# Designing a minibinder against an OmpR/PhoB-type domain

The target is an OmpR/PhoB-type domain-containing protein from an Actinomycetota bacterium.

Target sequence: MTGPRHGLTVTETAVLEVLRRCAGRVVGRATINREAGLDHCTERRCDSAIVSLRRVLGPDSIITVRRRGWMLTGAGAELAGELFGPRPAGADAPR

Starting binder: PNIYEILLDSLVEQALDIAKDGRKKGLTFEEIAESLQGSDEYGVSKSDYNKYEDPIEDFMKKEYEILKKSKSVEEFKKEVLKLLKKYKQ

This is the structural model for those sequences.
């Protein structure tokens, strides 16, 4: 059983952080894997994290766009903020 | 903007970024277009997006064809913004 983060593992939390940083934008698997530190894992670990995130955040929280990736919706971002608090300062800082 | 428009905007932004990166790496537009589609996998979930699925798929097909035929990133940007306007009506 994962910790008190509403049942999310460390990996699933890392994926959520990427999606929160990019809320409202479609993010591809390769980008998620790179930015969540999953490059050493099987390609499907990102996909299973998405399933878990939808379970916690609800079915309307993450949109799948076939062949392009996933997008955290405004509703999903709002609920994530309620459950996990605001994103750390500088998380979406410009490059 | 509604979720349909947010999705269209995001798809254009993603494709432009991929085109710019691919051209920096020396990829042809055909190679770039194929990379835009190459990592498709599955979320399994249903969402409010489902009623927009057909027009979104149609948009992505046309976006891909424009990208594949483009001769420059600037040409791609010009044409895909025209497409975006059409689908936002």
């Amino acid at each position: 059983m994962t910790g008190p983060r509403h049942g999310l593992t460390v990996t699933e939390t890392a994926v959520l952080e990427v999606l929160r940083r990019c809320a409202g934008r479609v993010v591809g698997r390769a980008t998620i894997n790179r930015e969540a530190g999953l490059d050493h894992c099987t390609e499907r670990r990102c996909d299973s994290a998405i399933v878990s995130l939808r379970r916690v955040l609800g079915p309307d929280s993450i949109i799948t766009v076939r062949r392009r990736g996933w997008m955290l919706t405004g509703a999903g971002a709002e609920l994530a903020g309620e459950l996990f608090g605001p994103r750390p300062a500088g998380a979406d800082a410009p490059r | 903007p509604n979720i349909y428009e947010i999705l269209l905007d995001s798809l254009v932004e993603q494709a432009l970024d991929i085109a710019k990166d691919g051209r920096k790496k020396g990829l042809t537009f055909e190679e770039i277009a194929e990379s835009l589609q190459g990592s498709d996998e599955y979320g399994v979930s249903k969402s409010d997006y489902n009623k927009y699925e057909d027009p979104i798929e149609d948009f992505m097909k046309k976006e891909y064809e424009i990208l594949k035929k483009s001769k420059s990133v600037e040409e791609f940007k010009k044409e895909v913004l025209k497409l975006l306007k059409k689908y936002k009506q």

Every structure and every effect on binding described here is predicted by computation, not measured.

## The binder's loop and the target's R66 and R67

The first variant carries D40W/Y49W, and its predicted binding goes down relative to the starting design. Both positions lie in the binder's loop between helices 2 and 3. D40 only grazes the target's R29, R66 and R67, whereas W40 rests against the latter two. At position 49, contact shifts from the target's I63 to V65, and the binder's Q14 also stops leaning on the target's R68. Tryptophan can stack with arginine, but that may not repay the added bulk and the loss of an acid near a basic patch. The starting design remains the incumbent, the best design so far.

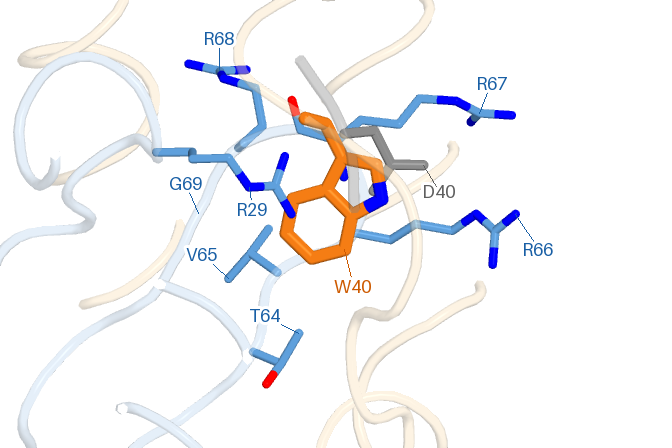
D40W, with the old side chain in gray, the new one in orange, and target residues R29 and T64 through G69 in blue. The close-ups each come from a single predicted structure, whose polar contacts are dashed; the description keeps to bonds found in a majority of the models.

If Q37M/E41D is made, binding to the target is predicted to be better. In helix 2, the glancing contact of Q37 with the target's R67 becomes a close one with methionine. In the loop, E41 merely brushes the target's R29 and R67, while D41 forms a salt bridge with R66. The binder's Y42 also settles against the target's R29, its E57 switches salt bridges from R67 to R66, and its Q14 loses packing against R68. Nonpolar contact and charge pairing both suit arginine, so either substitution could be responsible. This variant becomes the incumbent.

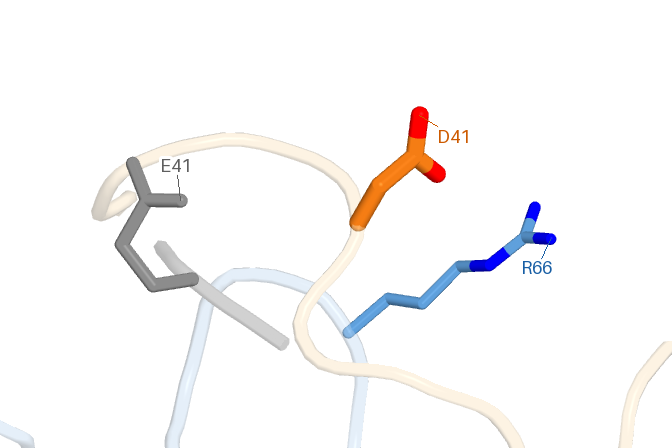
E41D beside the target's R66, with the old binder laid onto the new pose.

## The binder's helices and the target's arginines

Next comes L7F/G38D, and its computed consequence for complex formation is a large loss. In the incumbent, L7 of helix 1 lies against the target's M71, and G38 of the loop hydrogen-bonds through its backbone to the target's R67. The variant cannot be placed reliably on the target, so its contacts are unknown. Phenylalanine may be too bulky, or the loop may need glycine's flexibility to approach so closely.

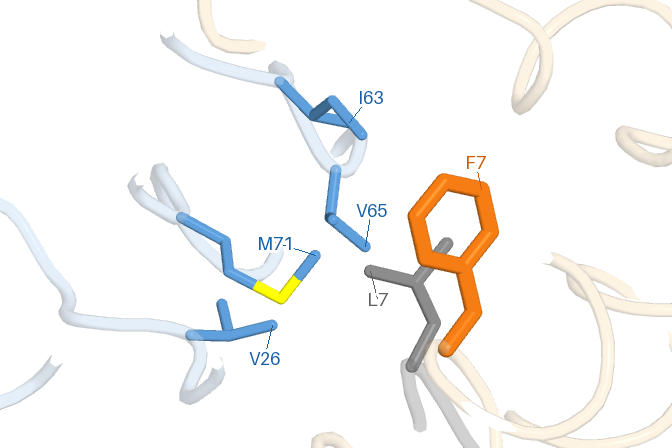
L7F among the target's V26, I63, V65 and M71.

With L36A/E63S in place, predicted binding falls steeply, and no dependable complex emerges. Both original residues serve the target's R68: L36 in helix 2 supplies a nonpolar surface, and E63 in helix 3 a salt bridge. Shortening both plausibly strips that arginine of support, though their shares cannot be separated here.

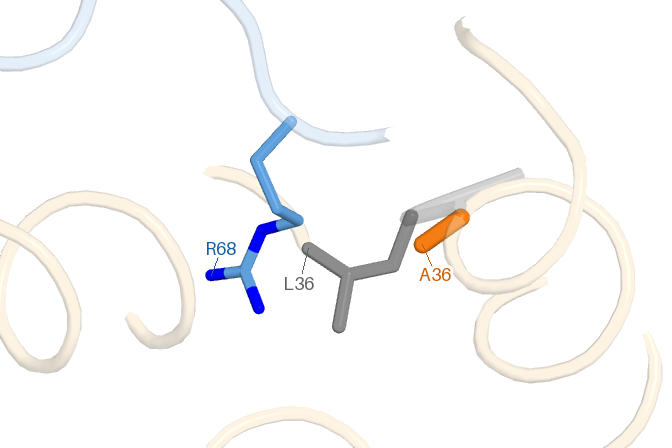
L36A beside the target's R68, with the variant laid onto the incumbent's pose.

The substitution under evaluation is now E57M, and the result is expected to bind far more loosely than the incumbent. E57, in helix 3, pairs with the target's R66. Methionine has a similar reach but no charge, and the variant finds no convincing binding position, which suggests that the charge matters.

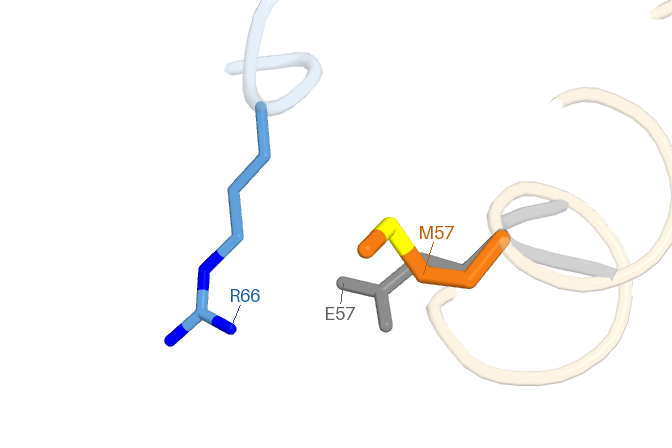
E57M near the target's R66, with the variant superimposed on the incumbent's pose.

All told, the Q14D/G43L variant is predicted to bind much more weakly. Q14 in helix 1 hydrogen-bonds to both the backbone and the side chain of the target's R68, while the binder's loop residue G43 skims the target's T64. Aspartate is shorter than glutamine and lacks its hydrogen-bond donor, and leucine may crowd the loop. With the variant's placement uncertain, either explanation remains possible.

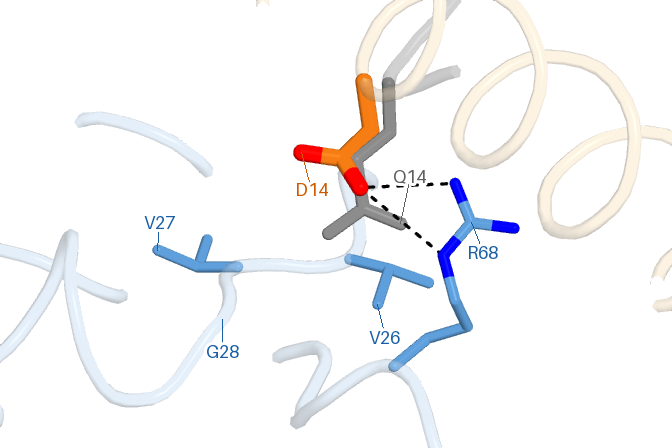
Q14D with the target's V26, V27, G28 and R68.

What happens to modelled binding with E13P/I56V is that it drops sharply, leaving no trustworthy arrangement of the two chains. E13 in helix 1 forms a salt bridge with the target's R25, and I56 in helix 3 just reaches the target's V65. Proline removes the charge and tends to break helices, making it the likelier culprit, although the smaller valine may contribute.

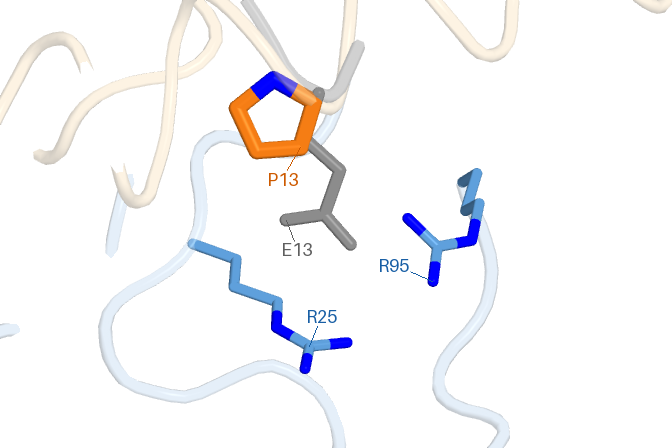
E13P with the target's R25 and R95, overlaid on the incumbent's pose.

If L11T is made, binding is expected to be much poorer. L11 in helix 1 nestles against the target's R68 and hydrogen-bonds to it through the binder's backbone. Threonine could in principle keep that bond, yet the variant has no well-defined docking position. Its smaller, more polar side chain probably packs less well, and it is also less comfortable in a helix.

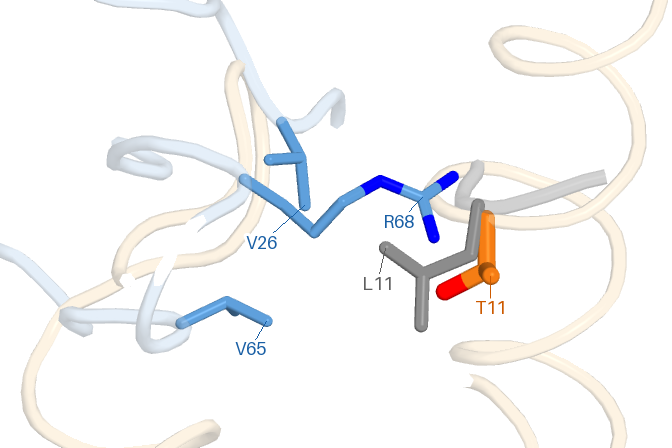
L11T with the target's V26, V65 and R68, overlaid on the incumbent's pose.

For L7M/L36D, the predicted consequence is a heavy loss of binding, with no reliable complex to inspect. In the incumbent, L7 meets the target's M71 and L36 its R68. Methionine is a fairly mild replacement, whereas aspartate swaps a nonpolar surface for a short, charged group. Position 36 has now changed in two poor variants, but so has position 7, so neither can be singled out. Simply placing an acid near an arginine does not guarantee a gain. The incumbent still carries only Q37M/E41D.

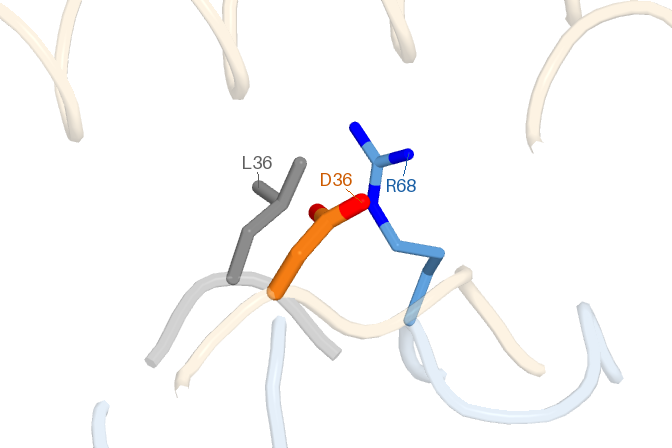
L36D beside the target's R68, overlaid on the incumbent's pose.

## The start of helix 1 and the polar contacts

With I3E in place, predicted binding rises. I3, early in helix 1, lies against the target's strand residues I63 and M71; glutamate keeps the I63 contact and trades M71 for T73. Elsewhere, the binder's I6 gains contact with the target's G24, its Q14 again leans on R68, and its E57 regains a salt bridge with R67. E3 makes no salt bridge itself, so the benefit may come from a subtle reseating of the binder or a general attraction to this arginine-rich face. I3E joins the incumbent.

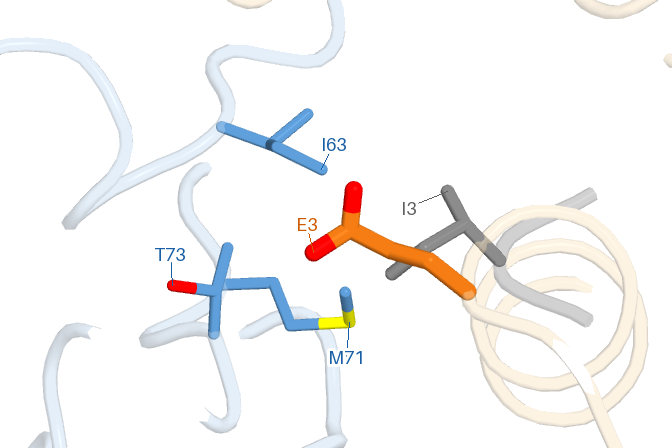
I3E with the target's I63, M71 and T73.

E57M is now evaluated in this new background, and the resulting binder is modelled as looser than the incumbent. The salt bridge with the target's R67 gives way to faint contact with R66 and R67. The binder's D41 gains a backbone hydrogen bond to the target's R29, while its Y49 loses contact with the target's T64. The penalty is milder than before, but both results point to a need for negative charge here, and E57 stays.

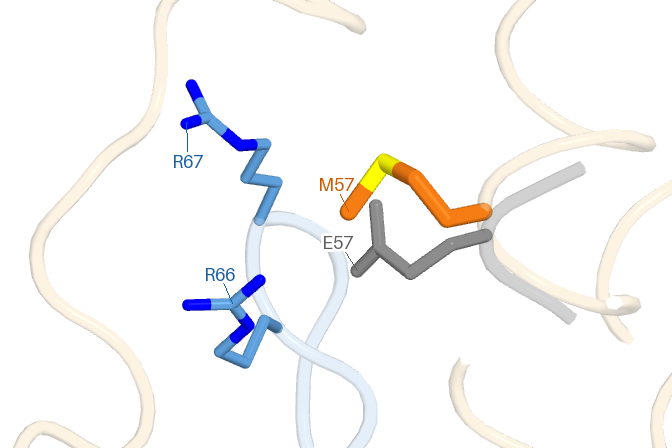
E57M beside the target's R66 and R67.

Overall, the D41L/K46M variant is computed to bind far more weakly, and its position on the target is unresolved. Of these two loop residues, D41 lies against the target's R66 and pairs with its charge, whereas K46 has no lasting target contact. Losing the small, polar aspartate is the more direct explanation, but K46M could also disturb the loop.

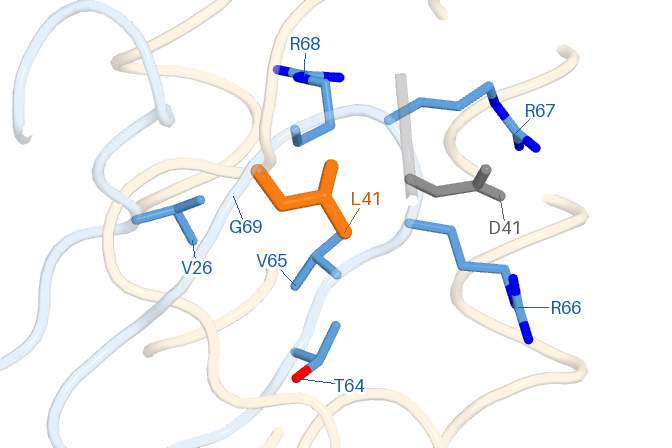
D41L with the target's V26 and T64 through G69, overlaid on the incumbent's pose.

Under S10R/D48E, predicted binding goes down a long way, and no credible complex forms. S10 in helix 1 sits close against the target's R25 and hydrogen-bonds to the backbone of V26; the binder's loop residue D48 has no steady partner at this stage. Arginine probably fits poorly in serine's space and brings positive charge toward R25, although D48E cannot be cleared of blame.

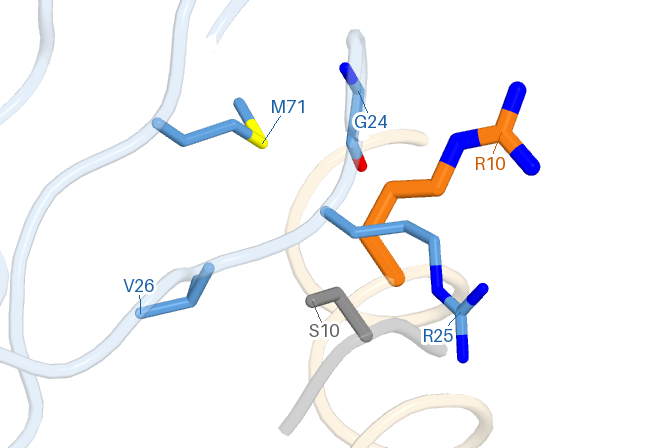
S10R among the target's G24, R25, V26 and M71.

If Q14A/D48V is made, binding is predicted to be far poorer, again without a reliable placement. Alanine cannot reproduce the hydrogen bonds and side-chain contact of Q14 with the target's R68, while D48 has no persistent contact to lose. Both variants lacking Q14 fare badly, consistent with an important role for its amide, though each carries a second substitution. The incumbent remains I3E/Q37M/E41D.

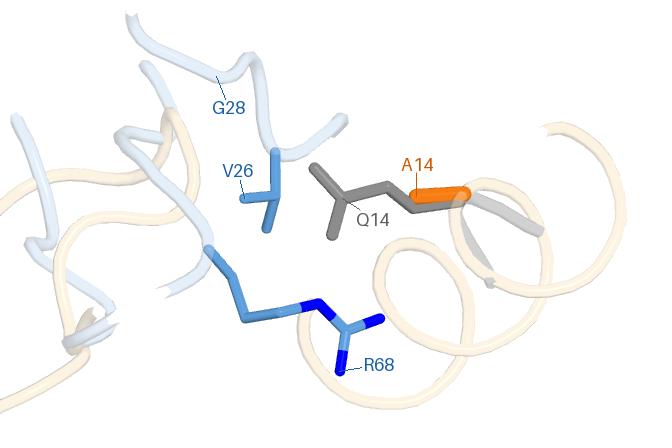
Q14A with the target's V26, G28 and R68, overlaid on the incumbent's pose.

## Helix 3 and the binder's loops

The pair E53D/I56L, both in helix 3, brings a computed gain in complex formation. E53 has no consistent target contact, and D53 only brushes the target's T64. I56 scarcely reaches the target's V65, whereas L56 rests against it. The binder's L11 now meets V65 too, and its D48 hydrogen-bonds to T64 as its Y49 loses contact there. Leucine's different branching may improve the nonpolar fit around V65, but the two substitutions are not tested apart. Both enter the incumbent.

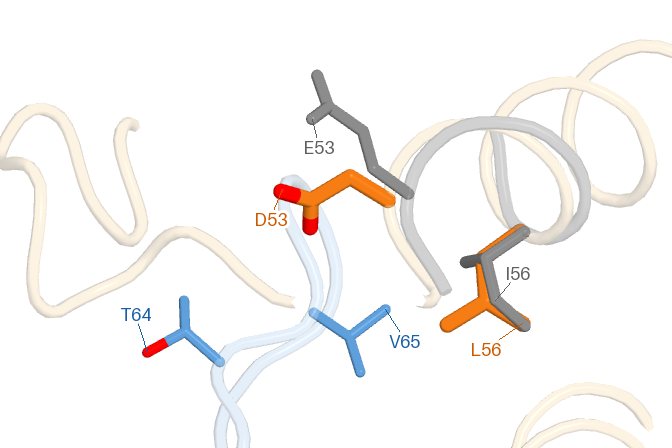
E53D/I56L with the target's T64 and V65.

With E63L in place, modelled binding falls drastically, and the binder has no secure position on the target. Leucine cannot make the salt bridge from E63 to the target's R68. This variant isolates position 63, previously changed together with L36, and suggests that R68 needs a countercharge as well as nonpolar neighbours. E63 is retained.

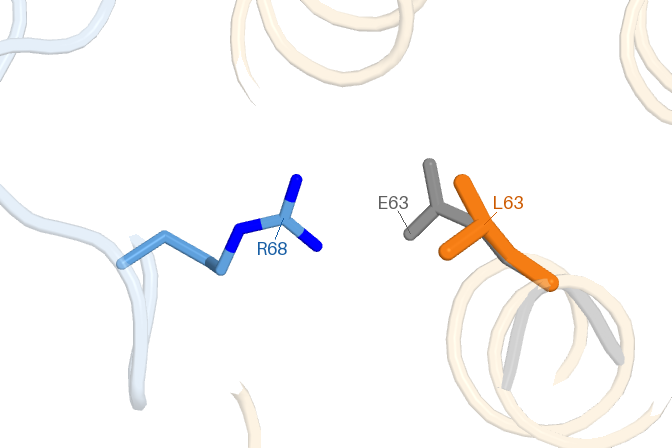
E63L beside the target's R68, overlaid on the incumbent's pose.

When P1Q/D41E is evaluated, the resulting binder is predicted to be about as tight as the incumbent. Neither residue at the binder's N-terminus engages the target steadily. D41 by now contributes a backbone hydrogen bond to the target's R29, rather than its earlier salt bridge, and E41 only grazes R29. Either acid therefore seems acceptable in this background, a caution against crediting the earlier gain to E41D alone. The incumbent is kept.

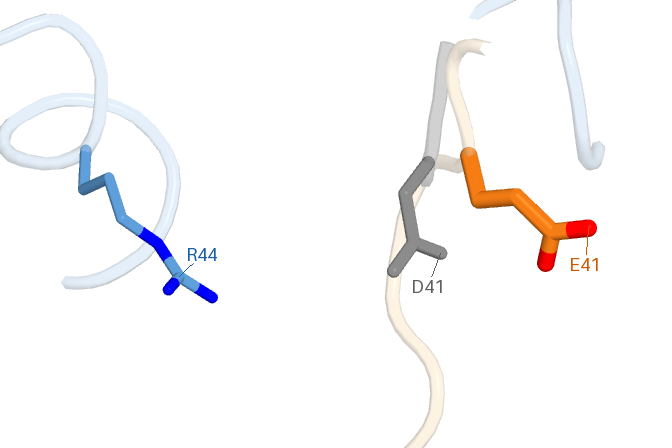
D41E with the target's R44.

## The whole interface

The best design overall carries I3E/Q37M/E41D/E53D/I56L. It is predicted to bind far better than the starting design, and its interface is modelled with confidence.

Final binder: PNEYEILLDSLVEQALDIAKDGRKKGLTFEEIAESLMGSDDYGVSKSDYNKYDDPLEDFMKKEYEILKKSKSVEEFKKEVLKLLKKYKQ

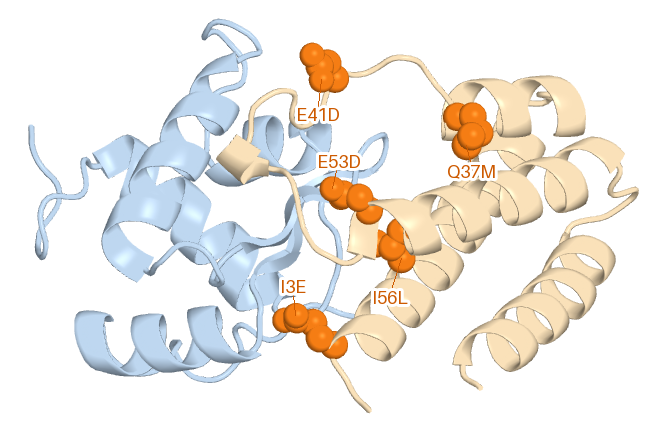
The final complex, with the target in pale blue, the binder in pale orange, and side chains that differ from the start as orange spheres.

The predictions favor a binder that surrounds the target's R68 with mixed chemistry: nonpolar side chains at L11, L36 and M60, a hydrogen-bonding amide at Q14, and an acid at E63. Single substitutions support L11 and E63 most directly. The target's neighbouring R67 receives similar treatment, with packing from the binder's M37 and a charge from E57, which is preferred over methionine in both backgrounds tried.

Along the target's strands, the favored design is largely hydrophobic. The binder's I6 and L7 cover M71, its L7 and Y52 meet I63, and its L11, L56 and M60 gather around V65. Binder position 3 is an exception, where glutamate does better than isoleucine. The small S10 bonds to the target's backbone at V26. In the binder's loop, position 41 accepts either acid, D48 engages the target's R54 and T64, and Y42 spreads across the target's G28, R29 and R67 through W70, although that tyrosine is never varied.

The predictions argue against removing the acids at binder positions 57 and 63 or putting threonine at 11. More tentatively, because these substitutions come in pairs, they also disfavor replacing L7, Q14 or L36, enlarging S10, putting proline in helix 1, and filling the loop with bulky hydrophobic residues or replacing its glycines.